The binder covered a largely hydrophobic surface of an SDR family NAD(P)-dependent oxidoreductase from Paenibacillaceae, formed by a strand near the target's N terminus and the neighbouring helices. All structures and changes in binding described here were computed rather than measured.

Target sequence: MIAGGGHIVQISSMAGHYSIPGMGLYCSSKWAVEGAFEALAKEVAPFNIKTIMVEPGGIRTNFITSNAVFGERMDEYRDTEAGQFVSLMMGELPVDMSMFNQMVVGDPDKMAQQIIRRVDQGEGPLRIALGSDAYEQIRAALLDRLAALEAQKELAYSTDSDDVVKPF

Starting 86-residue minibinder: SSKIIIMDGSFPGQALVIDRKEGKAEIVDLSDPNLEVLHEIDLNFRELSAVIPQIDSNDKIFRLILKDKEGRSYRYDVEDKEFREN

Predicted complex (target, then binder):
């Protein structure tokens, strides 16, 4: 399809790095995209095919996104934070557009411009985060996971087979 | 390097293939081993600075959001095959 080179742009999400209560299926799909596209990027690099994974936060539009998938909701979730977020996304709660706009910071035109600029640069990191919410949420998730991993190095190494000569 | 493939949703799924030199876009199903072109879209009606697909709950591209270089915004609904100014 792009045998003479080109760009593959995958739209992921900040939700590819952490999960949101009530949106487990959506977040799972973006986690899978993160893994699958990272593997694809390595596979196509020898063919001089450039790859970009875009990780937006919330994006202001004239409509609530249609790509969210809501599972069957249990009544005991309804008053929790997750249940209230799901109710908002399903349109069950009144939405004050001024309040919604403070919760959703992304400007779709600015995001599109940055995607095009990254494509035109031709080189750069695999992932680009777009939106201050994406930056802060991804950063927090990665720092938490890194800290937890680093605290357990001795535990992880302790499960090597006894005959390993050179651990990783 | 004039082609850009944009994917959103599940793997394998639909992709938007943009040829900036020829001014056209195609929607292709990457799960189809024949890579059948499902839709072909002529983008030459404006000088565009951005084209972004939107997917539905079944991970199918149903709309393109377009921006021209003068900052005007448009949408293209795949079912209607019509461009509309936003």

Initially, binder Lys3, Ile5 and Met7 formed backbone hydrogen bonds with target His7, Val9 and Ile11, pairing strand against strand. Binder Asp8, Arg20 and Lys67 made salt bridges with target Lys30, Asp120 and Asp109, respectively.

The first variant combined the binder substitutions Phe11Ser and Ile55Glu and ranked far lower than the starting design. Phe11, in a loop, had rested against target Ala36, and Ile55, in strand 5, against target Asn67. The variant could not be placed reliably, so lost nonpolar packing was a plausible cause but could not be assigned to either site.

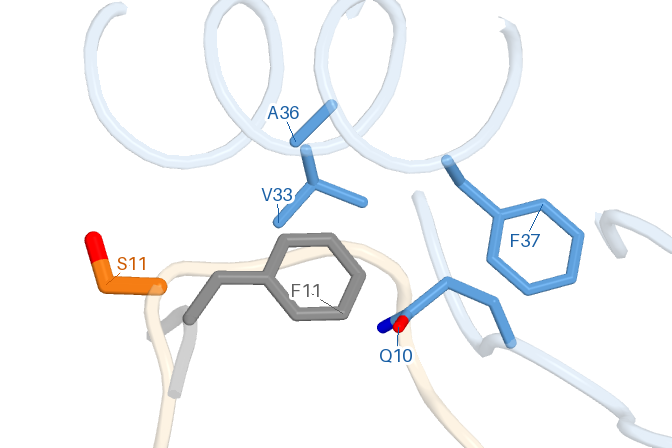
Phe11Ser, overlaid on the earlier pose near target Gln10, Val33, Ala36 and Phe37, with the old side chain gray, the new one orange and target residues blue. Dashes in these pictures mark polar contacts in a single prediction; the text goes by what most predictions agree on, which may be fewer bonds.

Met7Asn with Ser49Trp sharply reduced predicted binding. Met7, in strand 1, had nestled against target Ile8, Gln10 and Phe37, while Ser49, in strand 5, only grazed target Ile116. No dependable binding mode emerged. Asparagine may have been too polar for its surroundings, or tryptophan too bulky.

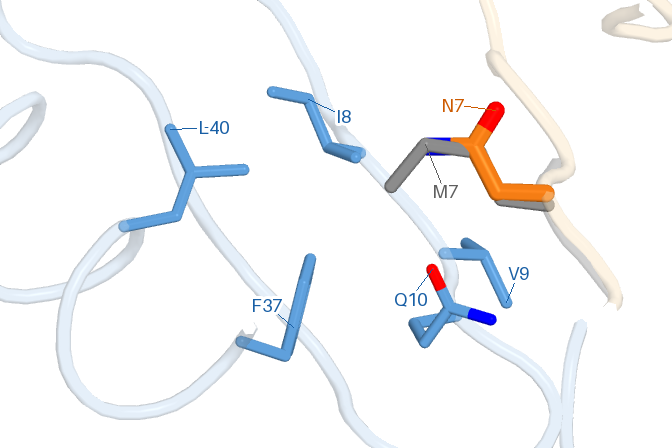
Met7Asn with target Ile8, Val9, Gln10, Phe37 and Leu40.

With Ile55Asn and Lys67Asn, predicted binding was essentially unchanged. Position 55 lost its contact with target Asn67, and position 67, in strand 6, traded its salt bridge to target Asp109 for a hydrogen bond. Neither original interaction appeared essential, and the starting design remained the current lead.

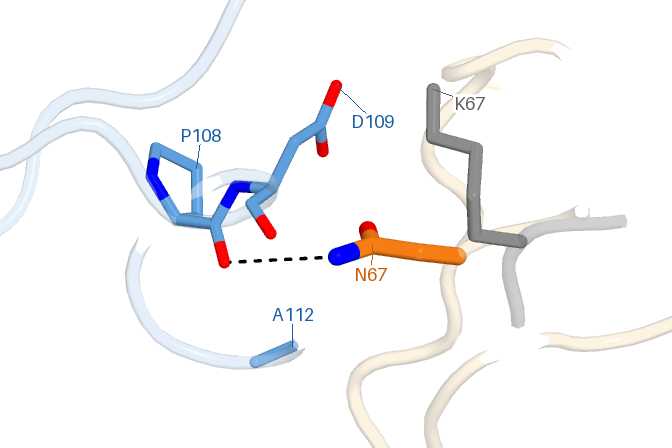
Lys67Asn with target Pro108, Asp109 and Ala112.

Ile5Leu, in strand 1, ranked about level with the current lead and was not kept. Leucine preserved the backbone bonds and the packing against target Ile2 and Ile8, while target Met1 lost this contact and gained one with binder Leu35. A similarly sized hydrophobic residue apparently served equally well.

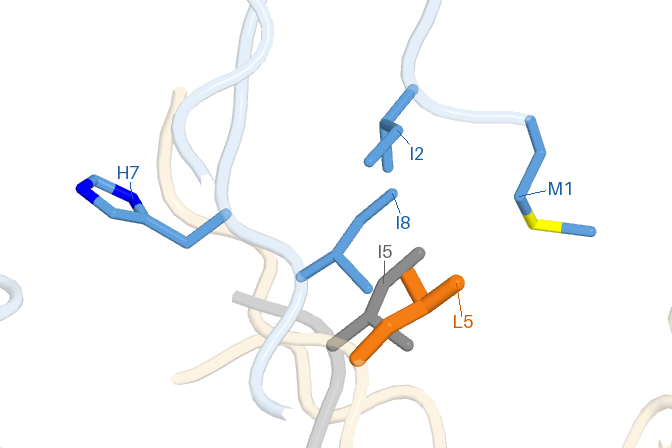
Ile5Leu with target Met1, Ile2, His7 and Ile8.

Phe83Leu increased predicted affinity, and this variant became the current lead. Neither side chain at this loop position engaged the target consistently. Elsewhere, binder Ile6 gained packing against target Val9, and binder Ala50 against target Ala112 and Gln113, while some contacts with target Met1 and Ile8 disappeared. The benefit was presumably indirect, perhaps from a change in how the binder settled.

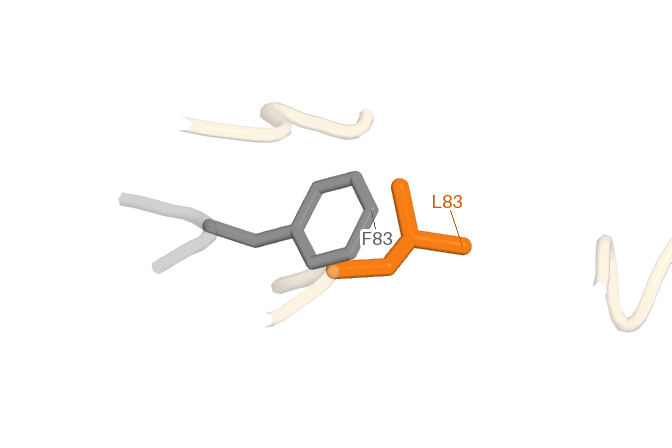
Phe83Leu, with no target residue close enough to draw.

The loop substitutions Arg46Lys and Asn86Ser made no appreciable difference to the ranking and were set aside. Both conserved charge, and neither position had a lasting target contact before or after.

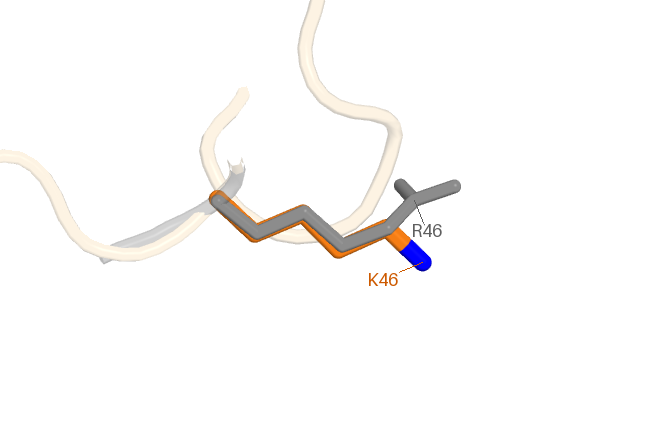
Arg46Lys, with no target residue within drawing range.

Pairing Ile4Tyr with Phe11Thr was predicted to diminish binding greatly. Ile4, in strand 1, had lain against target Val119, and Phe11 against target Ala36 and Leu40. The modelled complex became uncertain. Tyrosine may have crowded the first site, or threonine may have left the second poorly covered.

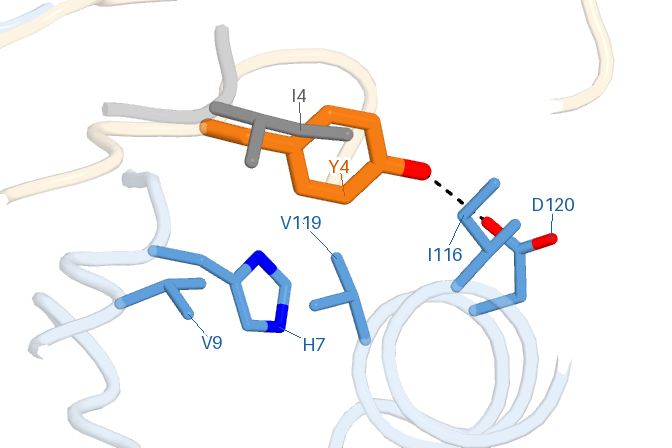
Ile4Tyr with target His7, Val9, Ile116, Val119 and Asp120.

The variant carrying Ile6Arg and Lys67Arg was far inferior by the score. Ile6, in strand 1, had contacted target Val9 and Ile11, and Lys67 had paired with target Asp109, but the new contacts could not be established. Because arginine could in principle preserve that salt bridge, the charge introduced among nonpolar residues at position 6 was the likelier problem.

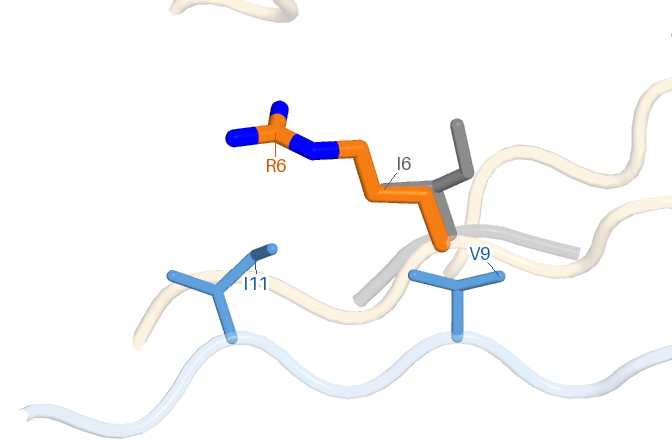
Ile6Arg with target Val9 and Ile11.

Predicted affinity decreased steeply with Met7Trp and Ser49Ile. Trp7 kept the backbone bonds to target Val9 and Ile11 but lost methionine's packing against target Phe37. Ile49 gained packing and a backbone bond with target Gln113, yet binder Phe11, Ala50 and Val51 lost contact with target Leu40, Gln113 and Ile116, respectively. One or both larger side chains may have disturbed the surrounding fit.

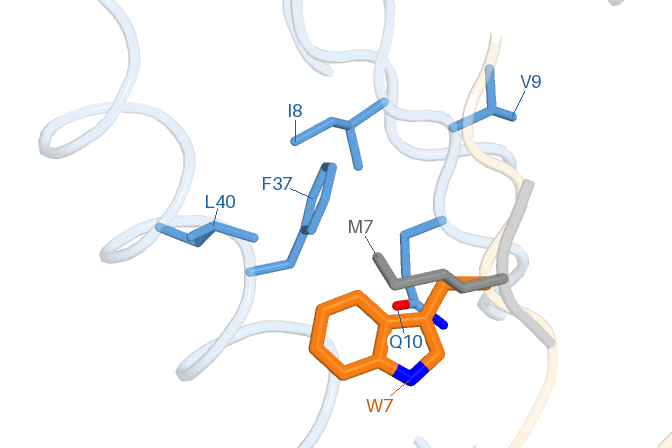
Met7Trp with target Ile8, Val9, Gln10, Phe37 and Leu40.

Ser1Val plus Leu35Phe ranked lower than the current lead. Both loop positions stayed peripheral, the first brushing target Gly6 and the second target Met1. Binder Val51 lost its packing against target Ile116, although the local contacts did not explain why.

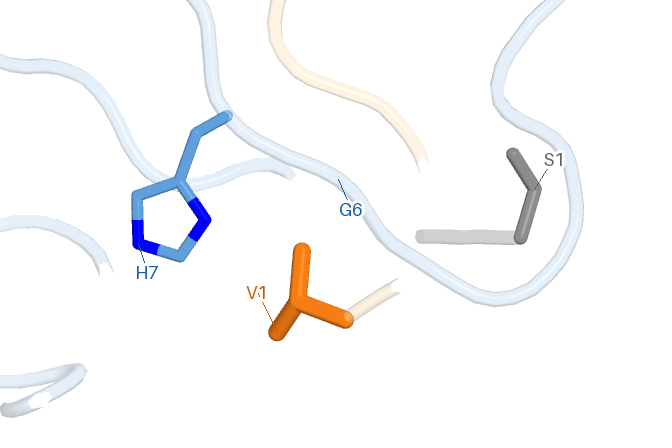
Ser1Val near target Gly6 and His7, with the old binder laid onto the new pose.

Lys3Ser and Ile6Met together left predicted binding much reduced. Lys3, just before strand 1, had leaned on target Ile2 and bonded to the backbone of target His7, while Ile6 met target Val9 and Ile11. No trustworthy placement was found. Serine's short reach, or the loss of a strand-favoring branched residue at position 6, may have loosened the pairing.

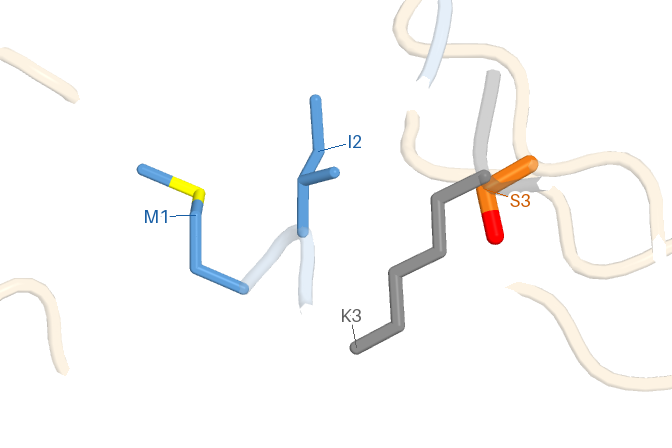
Lys3Ser with target Met1 and Ile2.

Combining Ser1Leu with Met7Asn gave a variant that ranked far lower. Ser1 had only skimmed target Gly4 to Gly6, whereas Met7 had packed against target Gln10 and Phe37. Both variants containing Asn7 lacked a well-defined complex, which suggested that this short polar residue suited the site poorly, though it was never tested alone.

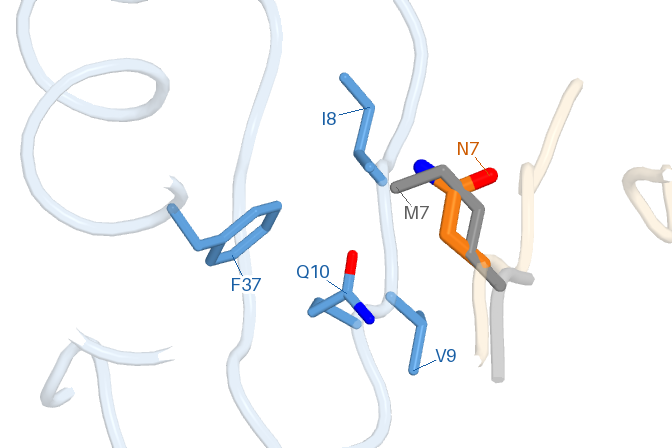
Met7Asn with target Ile8, Val9, Gln10 and Phe37.

Ile52Thr with Asn86Ser was predicted to boost binding, and both were carried into the current lead. Ile52, in strand 5, had pressed against target Pro108 and Ala112, whereas the smaller threonine only just reached the latter. Position 86 still had no persistent contact. Its earlier appearance in a neutral variant hinted that Thr52 mattered more, perhaps by easing the strand's approach to the target helix, but neither substitution was isolated.

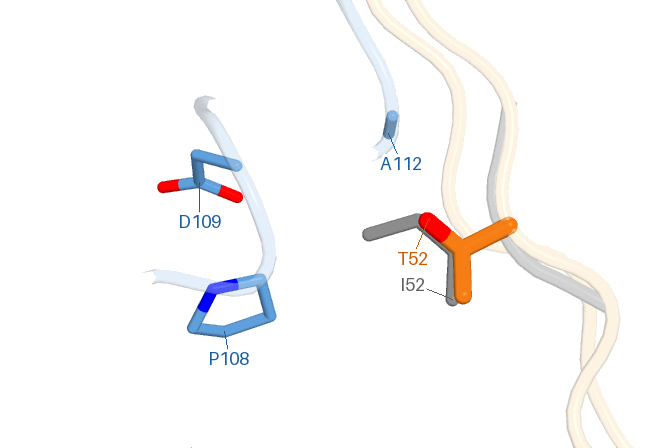
Ile52Thr with target Pro108, Asp109 and Ala112.

Leu48Glu and Ser49Asp produced a large decrease in predicted affinity. Leu48, in the loop before strand 5, had covered target Ile116, with Ser49 lightly touching the same helix. Neither acidic replacement held a contact. The binder shifted, separating its Ala50 from target Ala112 and Gln113, and its Ile6 from target Val9. Carboxylates were probably a poor match for this largely nonpolar patch.

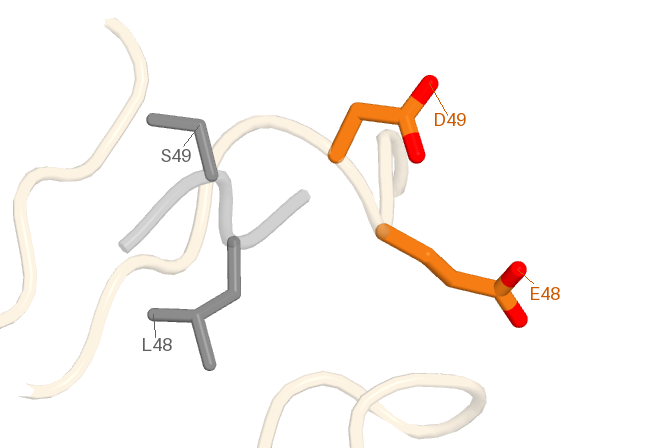
Leu48Glu and Ser49Asp, with the old binder laid onto the new pose and no target residue near enough to draw.

Pro53Leu with Ser57Glu improved predicted binding, and both were kept. Position 53, in strand 5, had no stable target contact either way, and loop position 57 lost its faint contact with target Ser66 and Asn67. New hydrogen bonds nevertheless linked the backbone of binder Gly9 to target Gln10, and that of binder Val51 to target Ala112. Removing proline may have let strand 5 adopt a better geometry, although a contribution from Glu57 could not be excluded.

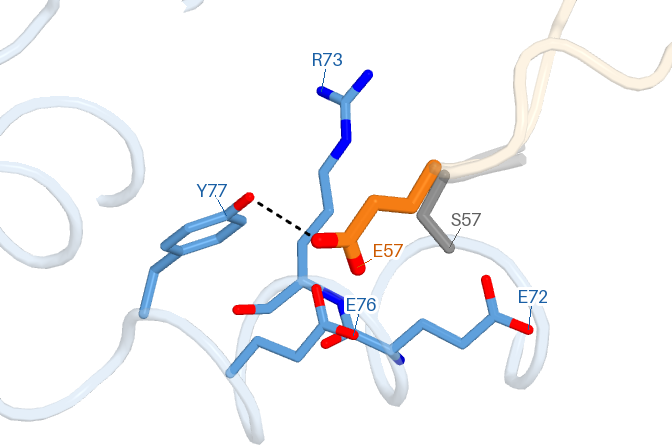
Ser57Glu near target Glu72, Arg73, Glu76 and Tyr77, with the old binder laid onto the new pose.

That variant was the best overall. Carrying Ile52Thr, Pro53Leu, Ser57Glu, Phe83Leu and Asn86Ser, it ranked far higher than the starting design and had a confidently predicted interface.

Final sequence: SSKIIIMDGSFPGQALVIDRKEGKAEIVDLSDPNLEVLHEIDLNFRELSAVTLQIDENDKIFRLILKDKEGRSYRYDVEDKELRES

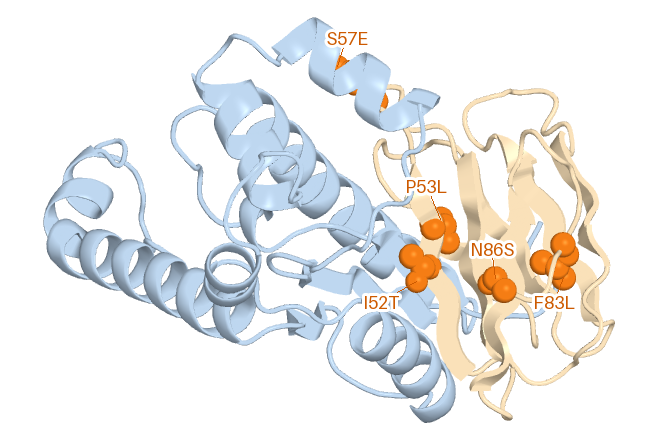
The final complex, with the target pale blue, the binder pale orange and side chains that differ from the start as orange spheres.

Overall, the predictions favored a binder whose residues 3 to 7 paired with target His7 to Ile11 and presented aliphatic side chains: isoleucine at 4 and 6, isoleucine or leucine at 5, and methionine at 7. Binder Phe11 supplied an aromatic ring against target Ala36, Phe37 and Leu40, while nonpolar binder Leu48, Ala50 and Val51 covered the target helix from Ala112 to Ile116. Binder Asp8, Arg20 and Lys67 provided complementary charges, although the last seemed replaceable. Gains came with substitutions at the margins of this interface or away from it. Judging from paired substitutions, the changes to avoid were polar or charged residues at binder positions 6, 7, 11 and 48, bulky aromatics at 4 and 7, and large or acidic residues at 49.